Side-chain changes in a minibinder against a Paenibacillus YopX family protein

A cysteine, following a pair of leucines on a β-strand, marks the site considered here on the target, a YopX family protein from Paenibacillus. The binder was a 65-residue miniprotein with one strand and two helices. All structures and binding outcomes were computational estimates, and none was measured.

Target sequence: MREIRYRGKRKDNGEWSYGDLIQLLCEQGQGQMFIVDNCFGACIDSDGKFLNTEAPFVNEVVPETVGQYTGIVDCKVTNIYEGDILRHYSDARMYLPDDSGGWSLQGDPKVEERAPVEWSEEYGRMEAWGHELWIYAERSVIIGNIWDNPNLVEGRESIPKEDTKDA

Starting binder sequence: SPPPGVIEVVFDEDKYTPEEVLEMLMAAMRAGGYHYPDDGEGPRVRRARRTLLDFLKEYEAERNQ

Structure prediction before any mutation:
């Protein structure tokens, strides 16, 4: 059974909190969201004593930043959450006509690809690059998230006036 | 319906005090089996109750301005 966890940015300091989600819905207002941040390890040791009675426990979070653990890890075995930005490299070379009248492999053998991890309502799954997340996770690394690093997915490698010759 | 692993409480904020809302939240957590309180008396539970109550009171105060 997949572990069910959430994260959200704390309203008070902007740091990420990880754990279970409490959703308090008001009939007329916006309501509130909290993450129950279970501290490392069990609350009770093998002798029945509490291990961490002074640690922060419940944090109010910015609702827009709340995301679910996907149940999948990246190539560094880091847990992937909804809204994380993944990077992998692709080979963009193509066989094209060359000057000798033959064909040769041309183009960039290592192109950086970035995409956010998103929930697909259409397919009911976590996706990256429009496909099931598990397809890419093993060869990808988390480089940020859409809240802390929005420019990572806006930062396309724009070529101002020069397109690829075969585009 | 709420996603799995989500504790959800819906209430009319004009009818209930922060303390009453806190008790609704604590009851929902117990019914959901998520929170394993020692009769509501463990250190983590006491901290959670205090923290939640503070947030609920701050929300009420902001709403009444």
């Amino acid at each position: 059974m997949r572990e069910i966890r959430y994260r959200g940015k704390r309203k008070d300091n902007g740091e990420w909190s990880y754990g279970d989600l409490i959703q308090l819905l008001c009939e007329q207002g916006q309501g509130q969201m909290f993450i129950v941040d279970n501290c490392f390890g069990a609350c009770i040791d093998s002798d029945g004593k509490f291990l961490n009675t002074e640690a922060p426990f419940v944090n109010e979070v910015v609702p827009e930043t709340v995301g679910q653990y996907t149940g999948i890890v990246d190539c560094k075995v880091t847990n992937i959450y909804e809204g994380d930005i993944l990077r992998h490299y692709s080979d963009a070379r193509m066989y094209l006509p060359d000057d000798s009248g033959g064909w040769s492999l041309q183009g960039d053998p290592k192109v950086e690809e970035r995409a956010p991890v998103e929930w697909s309502e259409e397919y009911g799954r976590m996706e990256a690059w429009g496909h099931e997340l598990w397809i890419y996770a093993e060869r990808s690394v988390i480089i940020g998230n859409i809240w802390d690093n929005p420019n990572l997915v806006e930062g396309r490698e724009s070529i101002p006036k020069e397109d690829t010759k075969d585009a | 319906s709420p996603p799995p692993g989500v504790i959800e409480v819906v209430f009319d904020e004009d009818k209930y005090t922060p303390e009453e809302v806190l008790e609704m939240l604590m009851a929902a957590m117990r019914a959901g089996g998520y929170h394993y309180p020692d009769d509501g008396e463990g250190p983590r539970v006491r901290r959670a109750r205090r923290t939640l109550l503070d947030f609920l009171k701050e929300y009420e105060a902001e709403r009444n301005q």

Each candidate carried one change to the binder and was compared with its parent, the best design up to that point.

R47V replaced an arginine in the binder's second helix. Its contacts were unknown, because the starting design could not be placed reliably on the target. Predicted binding went down. The candidate's placement was also uncertain, although valine's low helix propensity may have contributed.

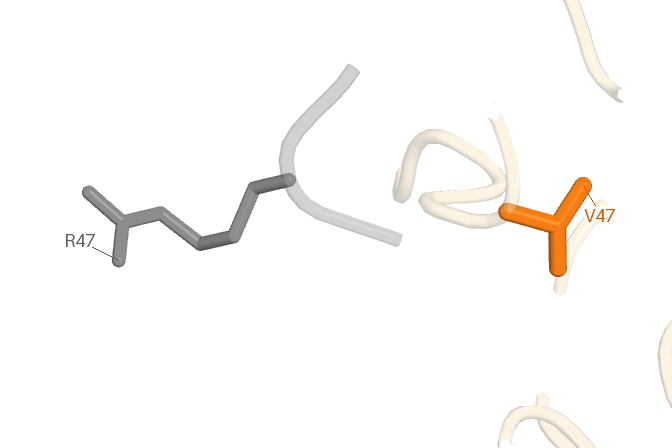
R47V, with the old binder laid onto the new pose, the old side chain gray and the new one orange; target residues, blue in the close-ups, are too distant to be drawn here. These views use one predicted model apiece and draw its polar contacts as dashes; the text follows the consensus of the predictions, so the two can differ.

L56G removed a leucine, also with unknown partners, from the same helix. With this change, contact with the target was expected to weaken. No dependable pose emerged, but glycine's flexibility could have destabilized the helix.

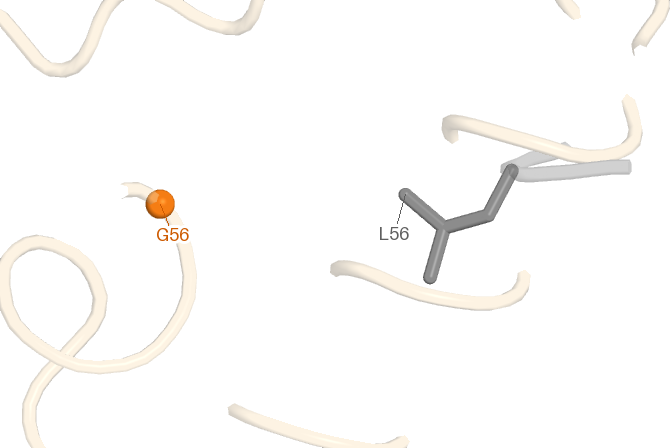
L56G, with the old binder laid onto the new pose and no target residue near enough to draw.

L25F enlarged a leucine in the binder's first helix. The variant was predicted to be a worse binder than the parent. Its position on the target remained unresolved, so no contact could account for this.

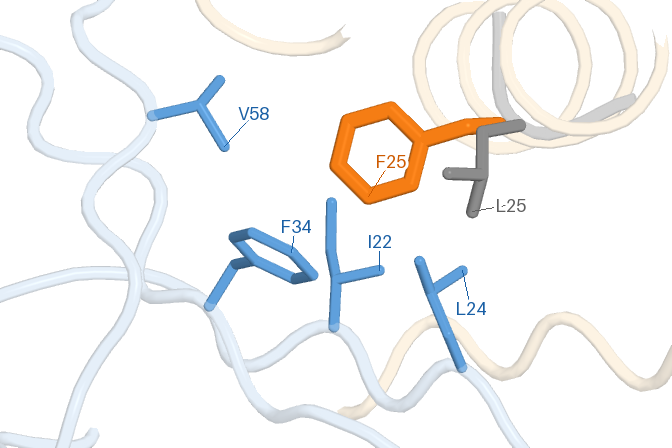
L25F with target Ile22, Leu24, Phe34 and Val58.

V21Y exchanged a small branched side chain in the first helix for a large aromatic one. Computed binding fell. The pose was again unreliable, and crowding by the ring was only a possibility.

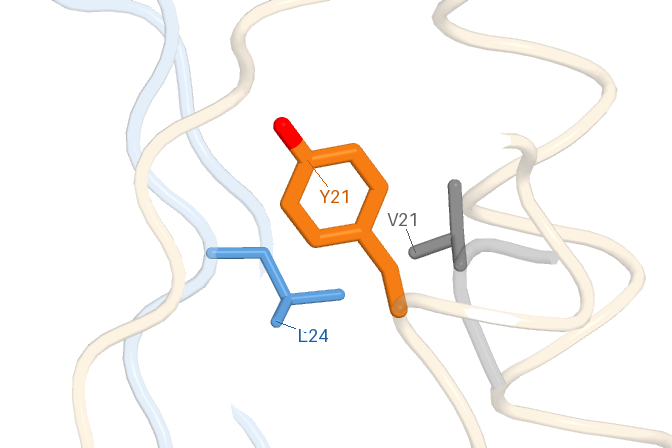
V21Y beside target Leu24.

R44F traded a charged residue in the second helix for a hydrophobic ring. When it was applied, modelled binding persisted about unchanged, and the parent was kept. Neither design had a pose firm enough to interpret.

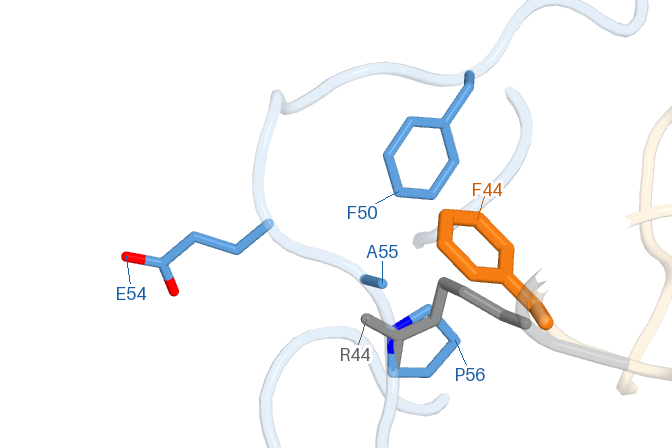
R44F with target Phe50, Glu54, Ala55 and Pro56, the old binder laid onto the new pose.

V6F put a ring in place of a valine on the binder's strand. In the prediction, this variant looked like a poorer binder than the parent. Its contacts could not be assigned, though losing a β-branched residue may have disfavored the strand.

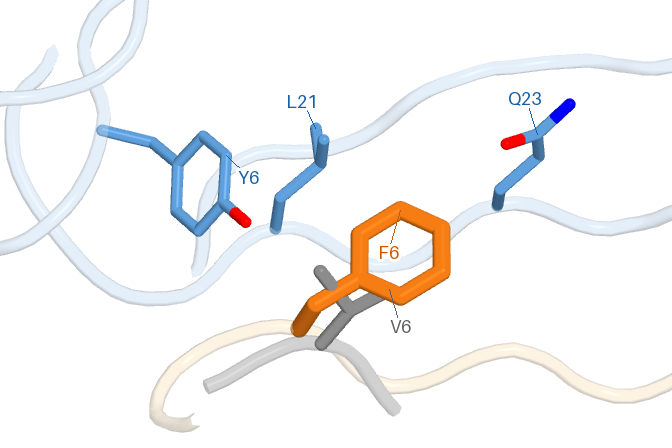
V6F with target Tyr6, Leu21 and Gln23.

G32F added a side chain at a glycine of the first helix, whose surroundings in the complex were still uncertain. Predicted binding went up, and the change was carried forward. The binder now took a well-defined pose, with its Phe32 against target Asp20. The ring probably supplied packing surface, and replacing glycine may also have steadied the helix.

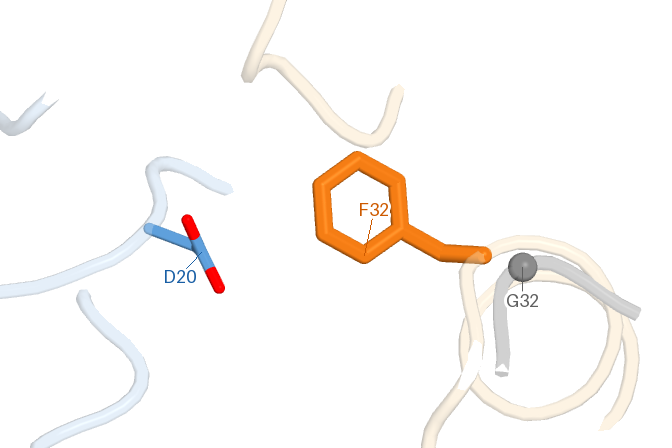
G32F beside target Asp20, the old binder laid onto the new pose.

L56A shortened binder Leu56, which in the new parent only grazed target Leu24 and Gln32. With alanine there, binding was expected to weaken. The complex was no longer reliably placed. Since alanine suits helices, the loss suggested that leucine's bulk mattered, perhaps within the binder's own fold.

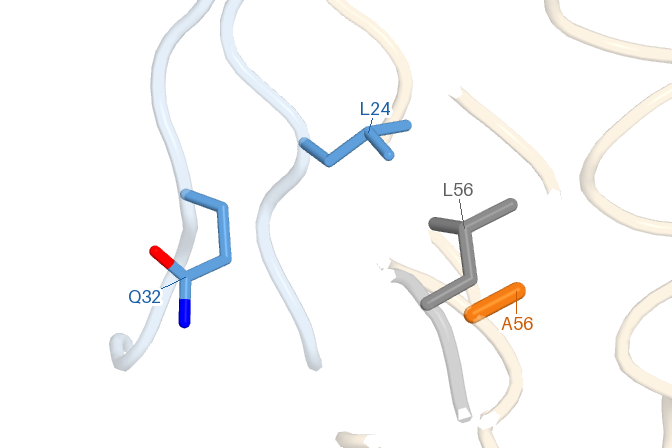
L56A with target Leu24 and Gln32.

H35T altered a binder loop histidine that made no consistent contact with the target. The variant was predicted to bind neither better nor worse than the parent and was not adopted. Threonine found no steady partner either, in keeping with an exchange of polar residues outside the main interface.

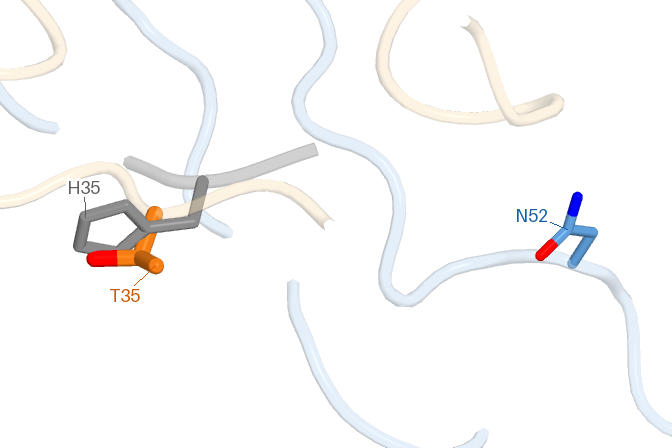
H35T near target Asn52.

D12L replaced binder Asp12, which lay in the loop after the strand and rested against target Glu27 despite their shared negative charge. Computed binding dropped sharply. The pose became uncertain, so any relief of repulsion was apparently outweighed. Aspartate often stabilizes turns by hydrogen bonding to nearby backbone, and it may have done so here.

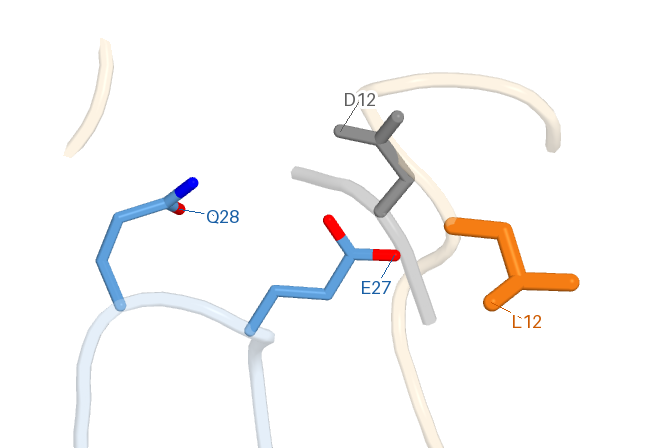
D12L with target Glu27 and Gln28.

H35L made binder His35, which had no steady target partner, hydrophobic. When this was applied, contact with the target was predicted to weaken greatly. The binder lost its defined placement. As threonine had been tolerated, the loop may have needed a polar residue here to hold its shape, but the contacts offered no explanation.

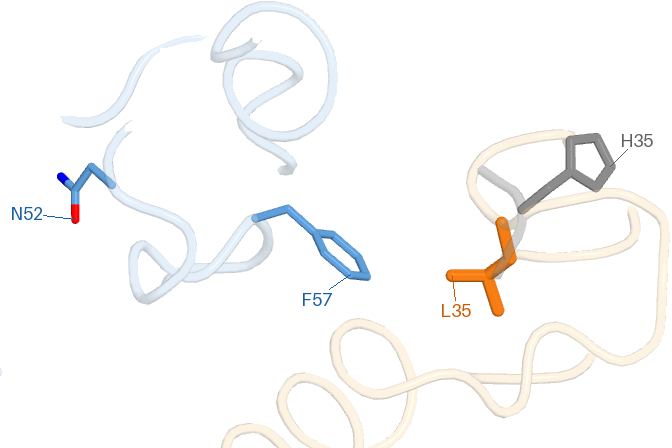
H35L with target Asn52 and Phe57.

F11Y added a hydroxyl to binder Phe11, a strand residue that lay against target Leu25 and Cys26 and hydrogen bonded to that leucine, backbone to backbone. The variant was modelled as a better binder and became the parent. Tyr11 kept those contacts and added packing with target Leu24 and a main-chain hydrogen bond with target Glu27. Because the new bond involved only backbone, the hydroxyl probably acted indirectly, settling the strand into a longer pairing.

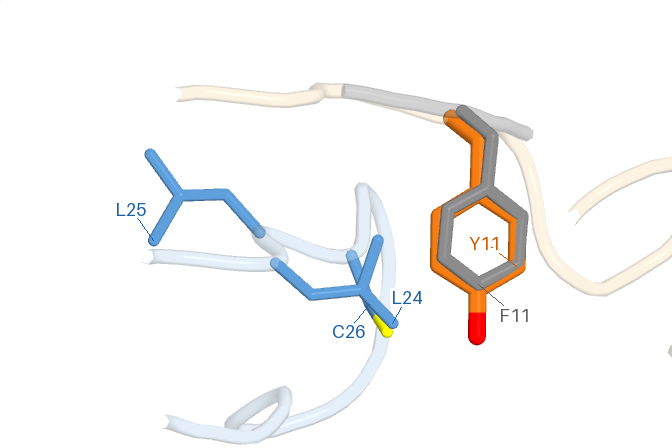
F11Y with target Leu24, Leu25 and Cys26.

D12Y placed an aromatic ring at binder Asp12, still next to the like-charged target Glu27. Predicted binding fell steeply. Tyrosine touched the same glutamate, but binder Glu13 lost its hydrogen bond to that residue's backbone, and binder Asp14 came near its charge. Binder Val21 and Leu25 left target Leu24, while binder Leu25 and Ala48 reached target Ile22 and Val58, respectively. Together with D12L, this suggested that aspartate organized the loop and its neighbors.

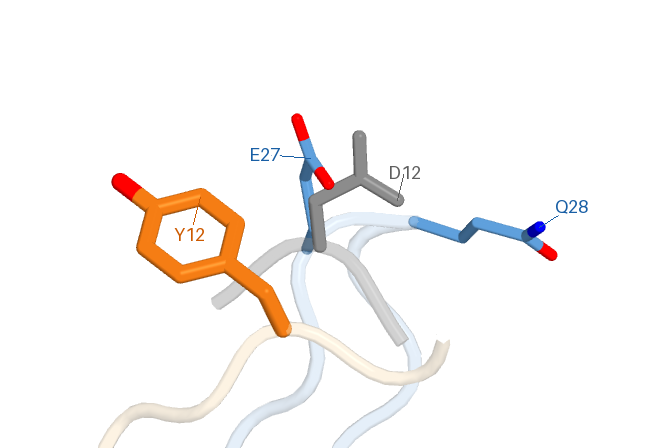
D12Y with target Glu27 and Gln28.

F55A trimmed binder Phe55 in the second helix, which contacted target Phe34, Asn59 and Glu60 and made a hydrogen bond from its backbone to target Gln32. With this change, binding was expected to strengthen, and it was carried forward. Ala55 retained the hydrogen bond and the contact with target Phe34. Elsewhere, binder Tyr36 settled against target Ala55 and Pro56 and hydrogen bonded to the proline's backbone. The smaller side chain may have let the binder seat itself so that this loop could engage.

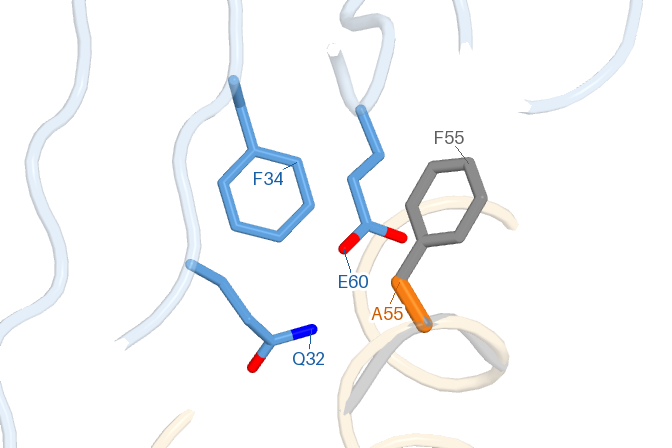
F55A with target Gln32, Phe34 and Glu60, the old binder laid onto the new pose.

Y34D replaced binder Tyr34, a loop residue that hydrogen bonded to target Asp20 and lay against target Asp20, Val36 and Pro56. Computed binding declined. The aspartate had no lasting contact, and binder Tyr36 lost its hold on target Ala55 and Pro56, moving to Val36. New contacts from binder Pro4 to target Tyr6 and from binder Met29 to target Phe57 did not compensate. A short acidic side chain probably could neither cover this patch nor sit comfortably beside target Asp20.

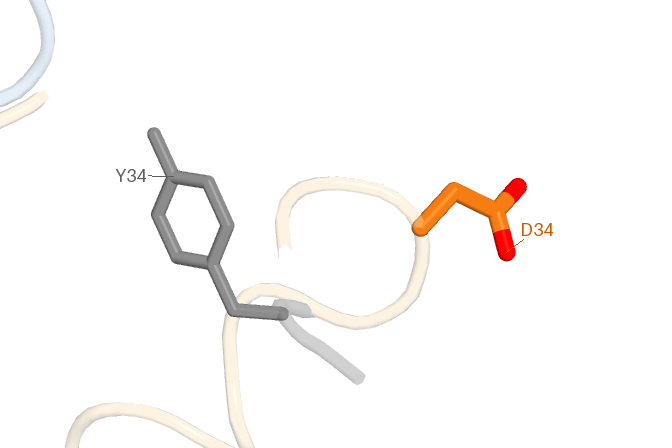
Y34D, with the old binder laid onto the new pose and no target residue near enough to draw.

L25F was tried again, now in a parent where binder Leu25 rested on target Leu24. When it was applied, predicted binding weakened greatly. The ring reached target Ile22, Leu24 and Phe34, binder Met29 met target Val36, and binder His35 met target Thr53 and Glu54. However, binder Gly5 lost its backbone pairing with target Leu21, and binder Phe32 left target Asp20. The extra bulk seemed to displace the binder, trading useful contacts for poorer ones.

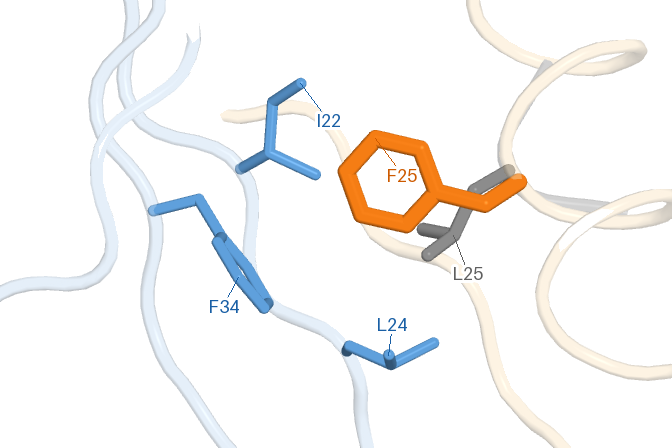
L25F with target Ile22, Leu24 and Phe34.

L56G was also repeated, with binder Leu56 lightly brushing target Leu24 and Gln32. The variant was predicted to bind less well than the parent. Glycine kept only a faint contact with Gln32. Binder Ala48 met target Val58, and binder Glu58 approached the like charge of target Glu60. As with the earlier truncations here, lost support for the helix was a plausible cause.

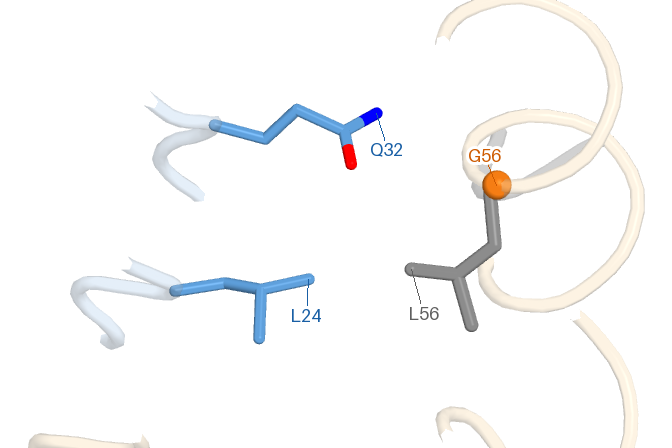
L56G with target Leu24 and Gln32.

R47P put proline in the second helix, where binder Arg47 lay against target Phe57. Modelled binding went down markedly. No reliable pose remained. Proline lacks the amide hydrogen that a helix uses and probably distorted this one; like the valine tried earlier, it also lacked arginine's reach.

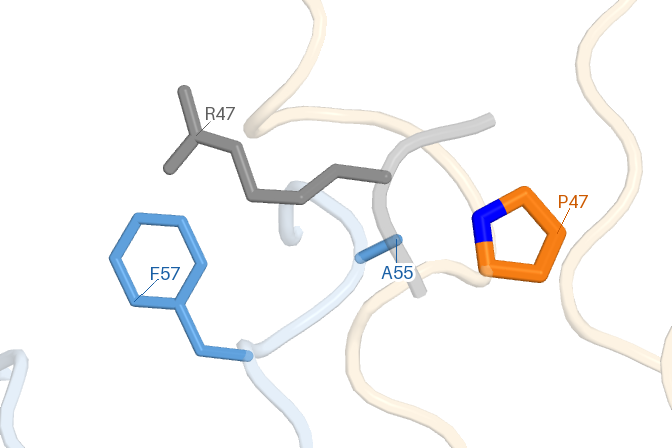
R47P with target Ala55 and Phe57, the variant laid onto the earlier design's pose.

Y59L replaced binder Tyr59, which covered target Gly31 and Gln32 from late in the second helix. With leucine there, binding was expected to weaken. The new side chain touched target Gln30 and Gln32, and binder Ala48 gained target Val58, but binder Val21 parted from target Leu24. A flat ring may have fitted over the glycine better than a branched side chain did.

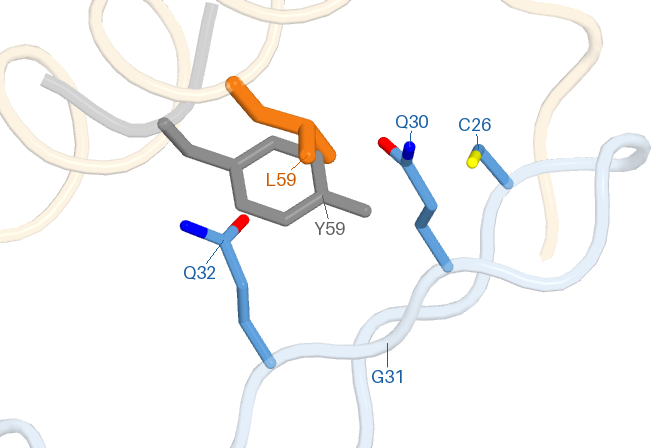
Y59L with target Cys26, Gln30, Gly31 and Gln32.

The best design overall combined G32F, F11Y and F55A. It had a confidently modelled interface and was predicted to bind far better than the starting design.

Final binder sequence: SPPPGVIEVVYDEDKYTPEEVLEMLMAAMRAFGYHYPDDGEGPRVRRARRTLLDALKEYEAERNQ

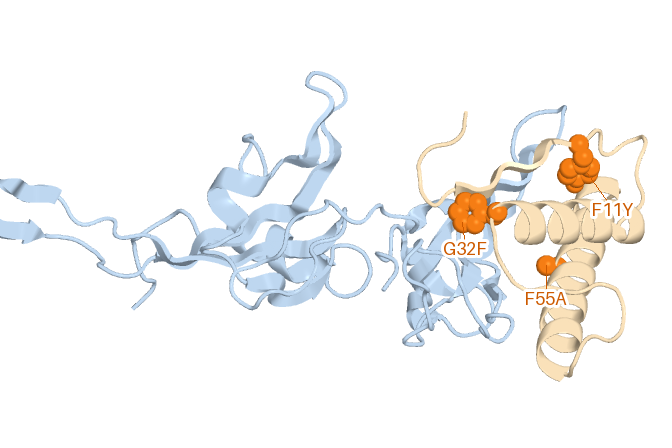
The whole final complex, with the target pale blue, the binder pale orange and the side chains that differ from the start as orange spheres.

The predictions favored a binder that paired its backbone, from Gly5 to Tyr11, with the target stretch from Leu21 to Glu27. Along this binder segment, valine was preferred to phenylalanine at position 6, and tyrosine to phenylalanine at position 11. Binder Val21, Leu25 and Met29 covered target Leu24 and Ile22, with aliphatic side chains preferred to rings at positions 21 and 25. Aromatic residues suited other places: binder Phe32 and Tyr34 at target Asp20, binder Tyr36 at target Ala55 and Pro56, and binder Tyr59 at target Gly31 and Gln32. In the second helix, the predictions favored a small residue at position 55 beside target Phe34 and a long, helix-compatible one at position 47 against target Phe57. Some of these roles, including those of binder Met29 and Tyr36, rested on modelled contacts alone, as the positions were never varied.

The predictions disfavored an acid at binder position 34, proline or valine at 47, and shortening of Leu56. They also disfavored leucine or tyrosine in place of binder Asp12, despite its like-charged neighbor on the target, and leucine at position 35, where polar histidine and threonine were both tolerated.